The target, an EfeO-type cupredoxin-like domain-containing protein from Alphaproteobacteria: MSVVALAVVLAAAGSARADLSSTIRIVLQKGRHYDPTNLFLRRGDTITLVNGDDSAVHHAFIEADRFAFDAGDQEPGKQATLTLKEPGDFIIQCGIHPKMKLTLHVQ

The starting binder, an antibody Fv: VH: QVQLQESGAGLVKPSETLSLTCGVAGGSISGYTWSWIRQPPGKGLEWIGEIRSRRTVSYNPSLKSRVTISVDTSKSQFSLKLSSVTAADTAVYYCARLDELPEDGIGFAYWGQGTLVTVSS VL: DIQMTQSPSILSASVGDRVTITCRASQSIDDDLAWYQQKPGKAPTLVIYDASKLHSGVPSRFSGTESGTEFTLTISSLQPDDFATYYCQQLNNIPRTFGQGTKLEIK

Predicted starting complex, target first:
Amino acid sequence: MSVVALAVVLAAAGSARADLSSTIRIVLQKGRHYDPTNLFLRRGDTITLVNGDDSAVHHAFIEADRFAFDAGDQEPGKQATLTLKEPGDFIIQCGIHPKMKLTLHVQ
Amino acid sequence: QVQLQESGAGLVKPSETLSLTCGVAGGSISGYTWSWIRQPPGKGLEWIGEIRSRRTVSYNPSLKSRVTISVDTSKSQFSLKLSSVTAADTAVYYCARLDELPEDGIGFAYWGQGTLVTVSS
Amino acid sequence: DIQMTQSPSILSASVGDRVTITCRASQSIDDDLAWYQQKPGKAPTLVIYDASKLHSGVPSRFSGTESGTEFTLTISSLQPDDFATYYCQQLNNIPRTFGQGTKLEIK
Repeated sequence: MSVVALAVVLAAAGSARADLSSTIRIVLQKGRHYDPTNLFLRRGDTITLVNGDDSAVHHAFIEADRFAFDAGDQEPGKQATLTLKEPGDFIIQCGIHPKMKLTLHVQ
Repeated sequence: QVQLQESGAGLVKPSETLSLTCGVAGGSISGYTWSWIRQPPGKGLEWIGEIRSRRTVSYNPSLKSRVTISVDTSKSQFSLKLSSVTAADTAVYYCARLDELPEDGIGFAYWGQGTLVTVSS
Repeated sequence: DIQMTQSPSILSASVGDRVTITCRASQSIDDDLAWYQQKPGKAPTLVIYDASKLHSGVPSRFSGTESGTEFTLTISSLQPDDFATYYCQQLNNIPRTFGQGTKLEIK
């Protein structure tokens, strides 16, 4: 069973209303896009990035003054996790697809 | 204006390591994606791999077991090492920058002049 | 790997001709297609990015189009400076593969 199927179910539950489940934050990477493109979080929340493409490789990263994150090359189906410990706005980019961006709003 | 220049030995013996450096002048090395691309004499272009700020790398799967790309921000340089070379690795080697272009475009707009590396005894 | 099939391999033409070079991707690459011109002994130079966008300083006689996975480079009225080898490259996924090249020769 693909991780993409699980991520889709959880994302749908979260998009209807700000669900306060801090342990379930799925971000899908597919077709040169992050889904969602904006995510509202609190310090201590963890997100899971899932490469939902059949063949494309992704490479999520953040370079910010106060921390860095780099998921490495993410083959199809690969997951990566990130726990947000600093408040602020951060942009997740893709090392392979410069047009891909997700803004994290961390309270 | 950014300028790229390859340097390194032009002759490498079989089974040894090919080592090249790309010097970057007239701009920052941080915050950009830097690539190595090669062209065997009389043949087409092959993307080898790339590195961005903070040493994030991606390699051509066909070369991944033999290739290392690294960056030295203090020297404004990035480098290529290709181990266990054979005659098939004889090529002109280019360094290049992957640019973000108008209207969210991407492309290799800046290239070094290229340097021929010959693998021979 | 995404294969880029370029045609023709060699194109003979005269100054003033309208010429078209075709590149076909083995799968969808959206508009992540660049065209390069290369003269003997020189590095490639960027002509078109995002399938159809003209790079700064490139003459307006160059244009690019896309239909599905088929991409074309057109030179509307060939000039002496345009005799060169042309390469397409996909930038949608790694490895960032090139077409085999089209040598444009004087007839």

The site centered on a target loop running from Gly95 through Ile96, His97 and Pro98 to Lys99. Arg32 and His33 lay in another loop, while His59 and the strand residues Phe61, Glu63 and Asp70 formed a patch facing CDR-H2. At the start, aspartates in CDR-L1 and CDR-L2 paired with Arg32 and Lys99, CDR-L3 met Ile96 and His97, and CDR-H3 rested on Pro98 and Lys99.

Binder residues carry VH or VL here, and unprefixed residues belong to the target. Numbering runs sequentially along each chain and follows no antibody scheme. All structures and effects were computed from a model's predictions of the interface, and none was measured. Each step was made on, and compared with, the best design so far, called the reference.

Step 1 examined VL Asn92→Arg in CDR-L3, where the asparagine made a backbone hydrogen bond to His97. Predicted binding was essentially unaffected. The arginine kept that bond and added a salt bridge with Asp53. A surface ion pair may barely repay the cost of shedding water and ordering a long side chain.

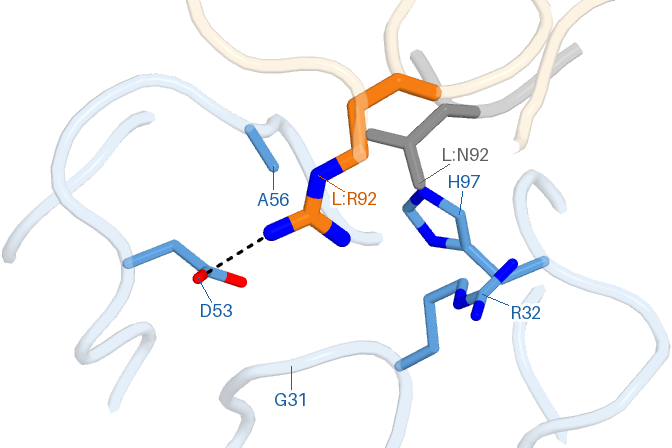
VL Asn92→Arg is shown with the old side chain in gray, the new one in orange, and target residues, including Asp53 and His97, in blue. In every panel, a dashed line is a polar contact in that particular model; the text goes by what most predictions agree on, which may be fewer bonds.

Step 2 made VL Arg96→Leu, removing a CDR-L3 side chain that hydrogen-bonded to the backbone of Ile96. In the prediction, the edit appeared to compromise binding. The variant could not be placed reliably, but leucine's side chain cannot donate a hydrogen bond, which was a plausible cause.

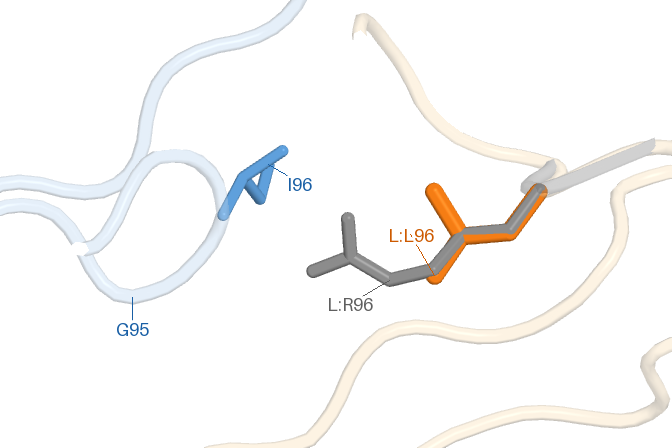
VL Arg96→Leu is laid onto the reference pose beside Gly95 and Ile96.

Step 3 combined VH Thr56→Asn with VL Asp31→Tyr. The threonine, in CDR-H2, lay against His59 and hydrogen-bonded to Asp70; the aspartate, in CDR-L1, formed a salt bridge with Arg32. The effect on modelled binding was neutral. The asparagine contacted Phe61, and the tyrosine lay against Arg32 and hydrogen-bonded to it. Lys99 traded its salt bridge with VL Asp50 for one with VH Asp104, so gains and losses may have cancelled.

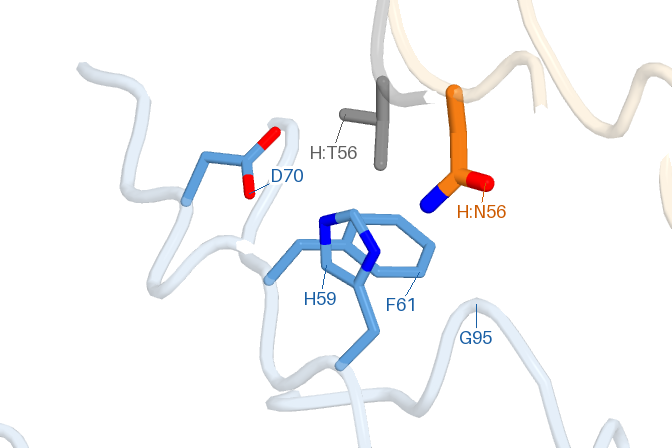
VH Thr56→Asn is shown with His59, Phe61, Asp70 and Gly95.

Step 4 paired VL Asn92→His with VL Asn93→Val. The first asparagine made the backbone bond to His97, while the second touched Ala56 and hydrogen-bonded to the backbone of Ser55 and Val57. Predicted binding was diminished, and no dependable pose emerged. Losing the polar side chain at VL 93 may have mattered, but the edits were not separated.

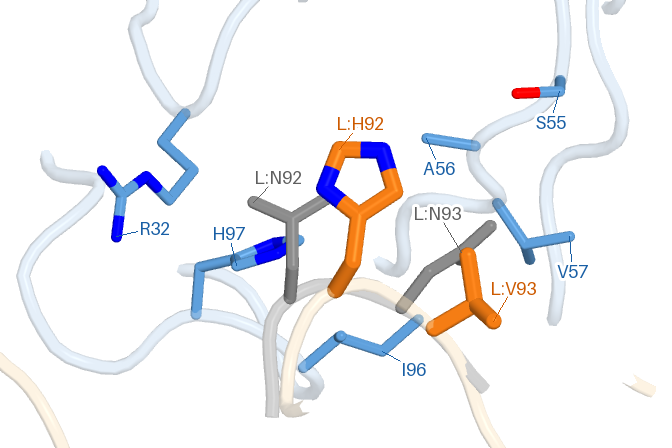
VL Asn92→His and VL Asn93→Val appear with Ser55, Ala56, Val57 and His97.

Step 5 made VH Ile106→Val, shortening a CDR-H3 side chain that rested on Pro98. By the model's account, the edit appeared to be neutral. Valine still reached Pro98, suggesting that the extra carbon contributed little.

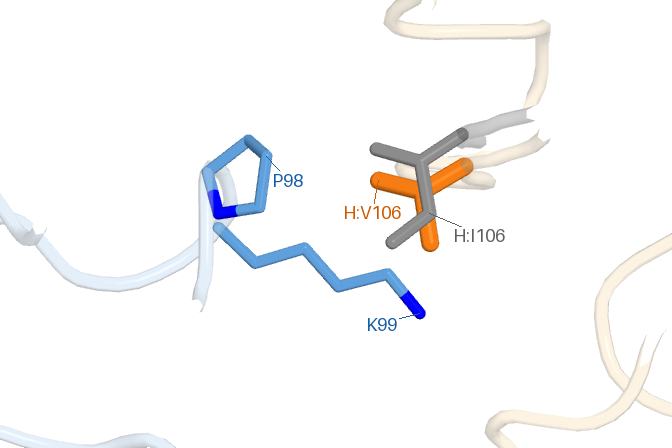
VH Ile106→Val is shown beside Pro98 and Lys99.

Step 6 made VL Asp30→Gln in CDR-L1, where the aspartate lay against Arg32 in a salt bridge. The effect on computed binding was negligible. Glutamine stayed against Arg32 and hydrogen-bonded to it, perhaps an adequate substitute with VL Asp31 and VL Asp32 supplying negative charge nearby.

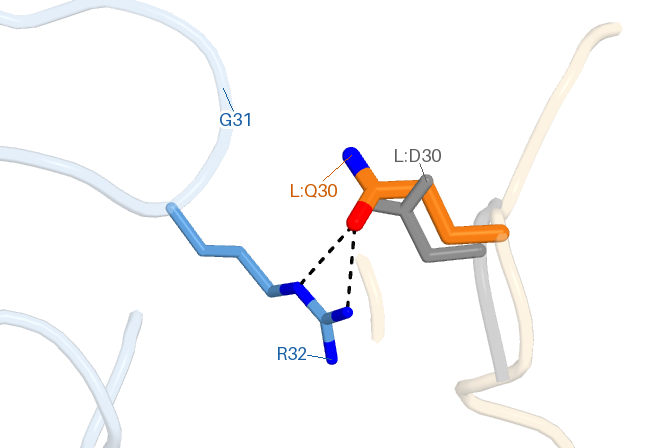
VL Asp30→Gln appears with Gly31 and Arg32.

Step 7 examined VH Arg54→Lys, at a CDR-H2 residue that formed a salt bridge with Glu63. Predicted binding was about the same. The lysine found no lasting target contact, so this particular bridge seemed dispensable.

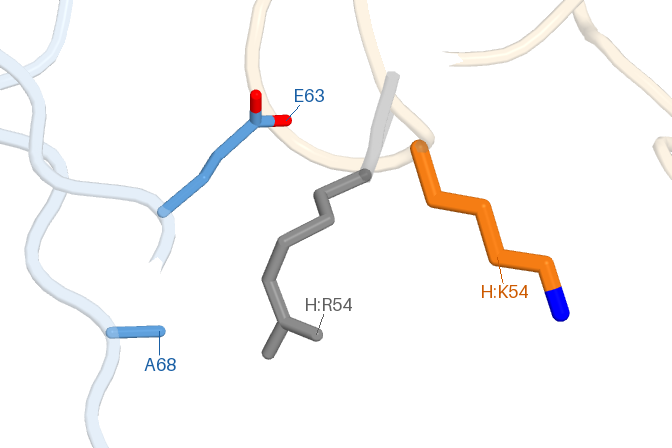
VH Arg54→Lys is shown with Glu63 and Ala68.

Step 8 joined VH Arg54→Asn to VH Val57→His. The arginine paired with Glu63, and the valine only grazed His59 and Asp73. The edits appeared to weaken binding in the model, and the pose was too uncertain for contacts to explain why. Since lysine had given up the bridge harmlessly, the lost positive charge or the new histidine seemed a likelier cause.

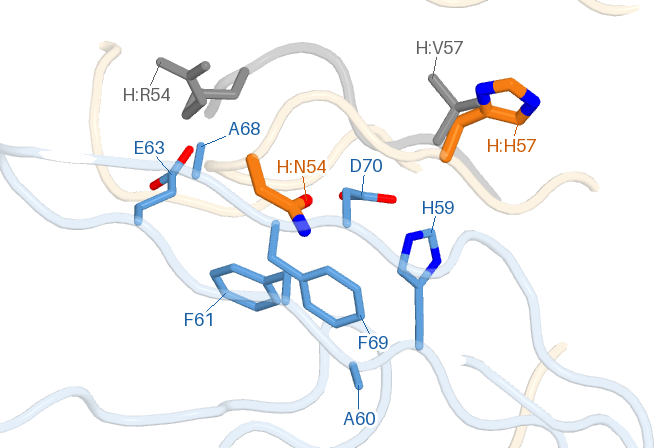
VH Arg54→Asn and VH Val57→His are laid onto the reference pose near His59, Phe61, Glu63 and Asp70.

Step 9 made VL Asn93→Asp, at the residue that contacted Ala56 and the backbone of Ser55 and Val57. The effect on predicted binding was favorable, and this design became the reference. The aspartate took different partners, lying against Arg32 in a salt bridge and hydrogen-bonding to His97. Because the two side chains are nearly the same shape, the negative charge probably drove the gain. Elsewhere, VH Thr56 gained contact with Gly95 and lost its bond to Asp70, VH Ser58 let go of Asp73, and VH Glu100 left Pro98.

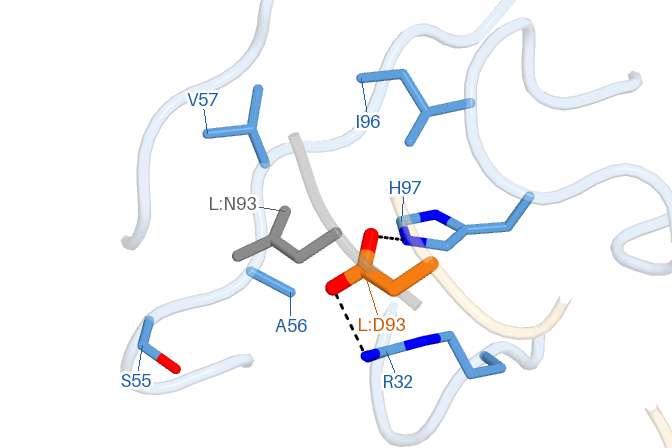
VL Asn93→Asp is shown with Arg32, Ser55, Ala56, Val57 and His97.

Step 10 combined VH Arg52→Tyr in CDR-H2 with VL Ile94→Tyr in CDR-L3. In the new reference, the arginine lay on Phe61 and paired with Glu63, and the isoleucine sat against Ile96. Modelled binding was reduced. VH Tyr52 contacted Phe61 and hydrogen-bonded to Gln93, while VL Tyr94 touched Ile96 and bonded to the backbone of Gly95. The binder also shifted on the target, so the new bonds may have come at the price of a poorer overall fit.

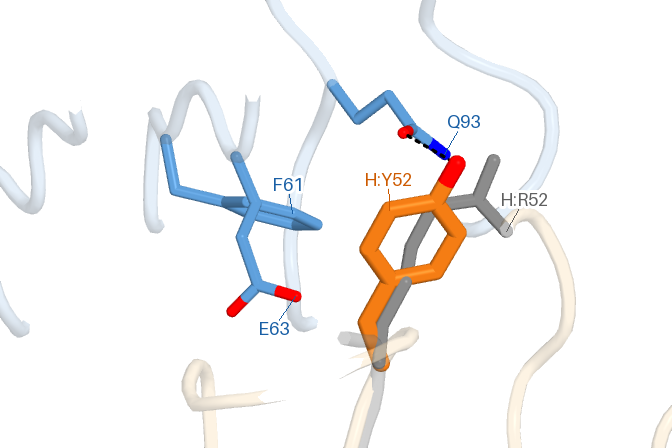
VH Arg52→Tyr appears with Phe61, Glu63 and Gln93, with the old binder laid onto the new pose.

Step 11 made VH Arg52→Tyr alone, again replacing the partner of Phe61 and Glu63. In the prediction, it appeared to leave binding much as it was. The tyrosine lost the salt bridge but stayed on Phe61, joined by VH Arg55, so covering that ring may have been enough. This pointed to VL Tyr94, alone or in combination, as the liability in step 10.

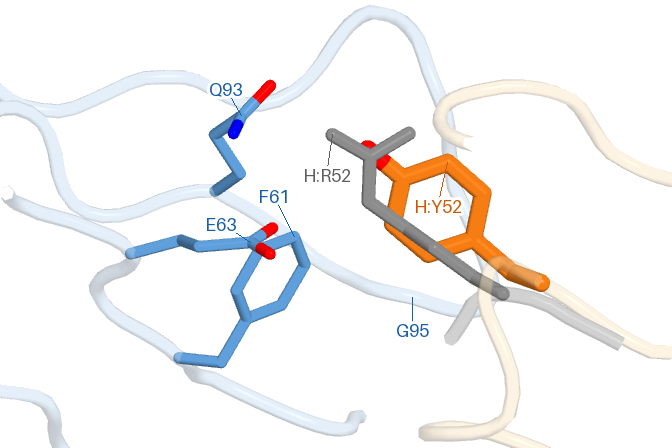
VH Arg52→Tyr is shown with Phe61, Glu63, Gln93 and Gly95.

Step 12 made VL Ile94→Leu, exchanging the side chain against Ile96 for its isomer. The effect on computed binding was detrimental. Leucine still touched Ile96, but VH Thr56 came away from Gly95. With size unchanged, shape was the likely issue: isoleucine branches at the beta carbon, next to the backbone, and leucine one carbon further out.

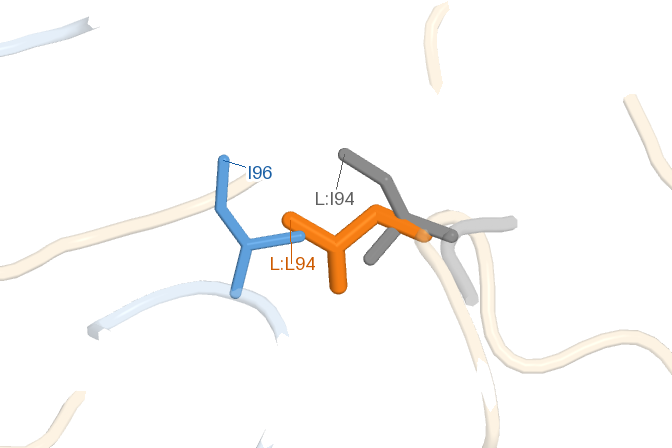
VL Ile94→Leu is shown beside Ile96.

Step 13 examined VL Ile94→Phe, placing an aromatic ring at the same contact with Ile96. Predicted binding was greatly diminished, and the model gave no trustworthy placement. Taken with tyrosine and leucine, this suggested a position suited to a compact, beta-branched side chain.

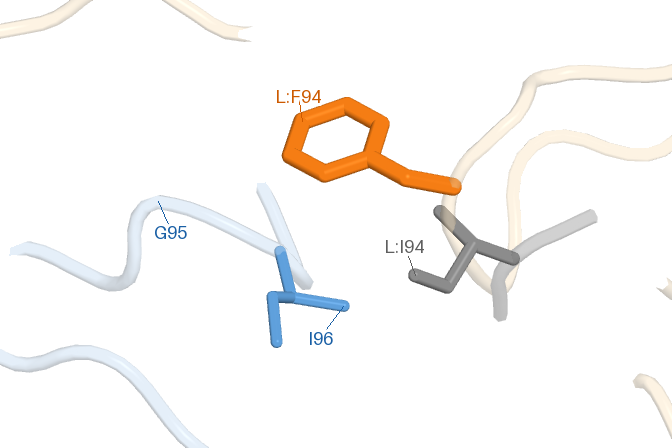
VL Ile94→Phe appears with Gly95 and Ile96.

Step 14 made VL Arg96→Lys, retaining the charge of the residue that bonded to the backbone of Ile96. By the model's account, the edit appeared to compromise binding severely. Lysine only brushed Ile96, and new contacts from VH Arg52 to Gln93 and VH Leu98 to Pro98 did not compensate. As leucine had also fared badly, arginine's reach and hydrogen-bonding geometry probably mattered more than charge alone.

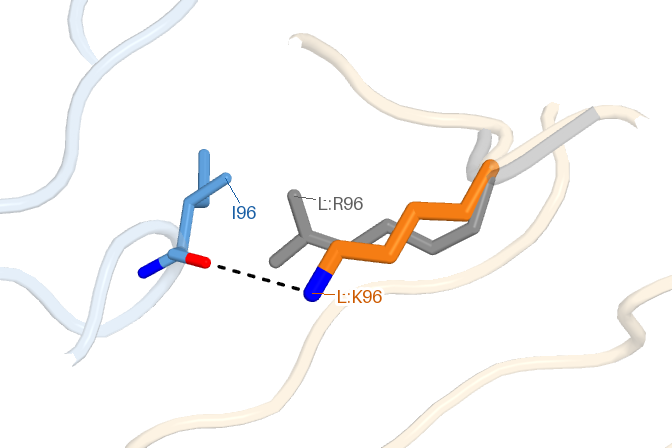
VL Arg96→Lys is shown by Ile96, with the old binder laid onto the new pose.

Step 15 made VL Asp50→Trp in CDR-L2, where the aspartate formed a salt bridge with Lys99. The effect on predicted binding was strongly detrimental. Tryptophan lay against Lys99, VH Ile106 lost touch with that lysine, and VH Arg52 replaced VH Thr56 on Gly95. The same bridge had vanished without net cost in step 3, but another aspartate took over then. Here a bulky ring may have crowded the lysine without balancing its charge.

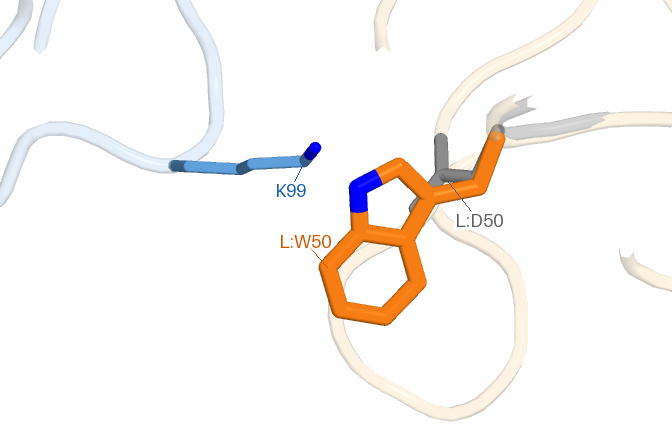
VL Asp50→Trp is shown by Lys99, with the old binder laid onto the new pose.

Step 16 paired VL Asp30→Glu with VL Ile94→Val. In this reference the aspartate no longer held a stable target contact, while the isoleucine sat against Ile96. Predicted binding was enhanced, and both edits passed into the reference. The glutamate lay against Arg32 in a salt bridge and hydrogen-bonded to His33, plausibly thanks to its longer reach. Valine preserved both beta branching and the Ile96 contact. Neither edit was tried alone, so the gain could be credited only to the pair.

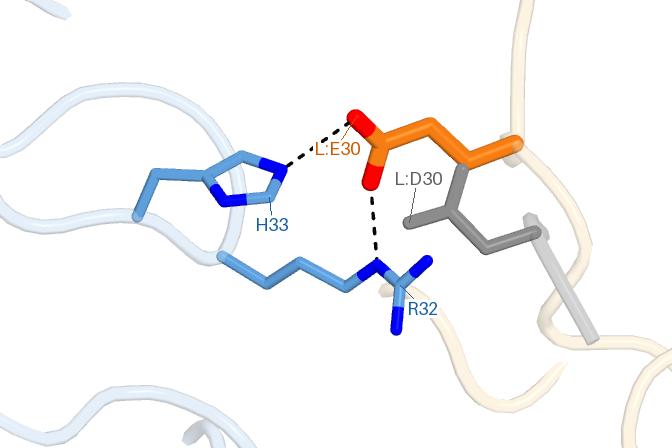
VL Asp30→Glu appears with Arg32 and His33.

Step 17 made VH Thr56→Ile. By then the threonine hydrogen-bonded to His59 and touched His59, Gly95 and Ile96. The edit appeared to boost binding in the prediction and was carried forward. Isoleucine lay across His59, Phe61 and Gly95. Asparagine had also reached Phe61 in step 3, with no net gain alongside its partner edit, so nonpolar coverage may have been what helped. Other contacts moved too: VH Arg52 bonded to Gln93, VH Ser53 to Glu63 and VL Asn92 to Arg32, while VL Glu30 and VL Asp31 lost their salt bridges with Arg32.

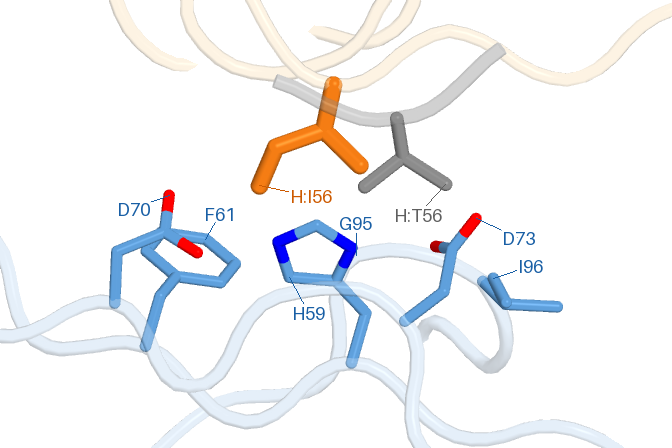
VH Thr56→Ile is shown with His59, Phe61, Gly95 and Ile96.

The best design overall carried VH Thr56→Ile, VL Asp30→Glu, VL Asn93→Asp and VL Ile94→Val. Its interface was modelled with confidence, and it was predicted to bind far better than the start.

Its sequence: VH: QVQLQESGAGLVKPSETLSLTCGVAGGSISGYTWSWIRQPPGKGLEWIGEIRSRRIVSYNPSLKSRVTISVDTSKSQFSLKLSSVTAADTAVYYCARLDELPEDGIGFAYWGQGTLVTVSS VL: DIQMTQSPSILSASVGDRVTITCRASQSIEDDLAWYQQKPGKAPTLVIYDASKLHSGVPSRFSGTESGTEFTLTISSLQPDDFATYYCQQLNDVPRTFGQGTKLEIK

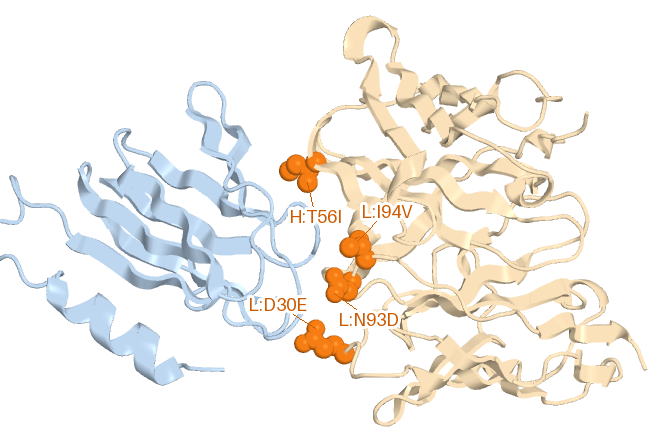
The whole final complex is shown with the target in pale blue, the binder in pale orange, and the side chains that differ from the start as orange spheres.

Against this target, the predictions favored a close fit to the loop around Ile96. That meant arginine at VL 96 to bond to the target backbone, a compact, beta-branched valine or isoleucine at VL 94, and either of those aliphatic residues at VH 106 over Pro98. They also favored acidic side chains around the basic residues, with aspartate at VL 93 meeting Arg32 and His97, and aspartates at VL 31, 32 and 50 surrounding Lys99. Glutamate at VL 30 reached His33, though its separate worth was unresolved. In CDR-H2, they favored nonpolar isoleucine at VH 56 over His59, Phe61 and Gly95, and accepted arginine or tyrosine at VH 52 against Phe61, with basic residues at VH 54 and 55 facing the acidic patch of Glu63 and Asp70.

The predictions argued against replacing VL Arg96 even with lysine, putting leucine or an aromatic ring at VL 94, and trading VL Asp50 for tryptophan. Histidine and valine together at VL 92 and 93 were also disfavored, as were asparagine and histidine together at VH 54 and 57. Several salt bridges could come and go with little predicted effect, but near Ile96 even a conservative change of shape could be costly.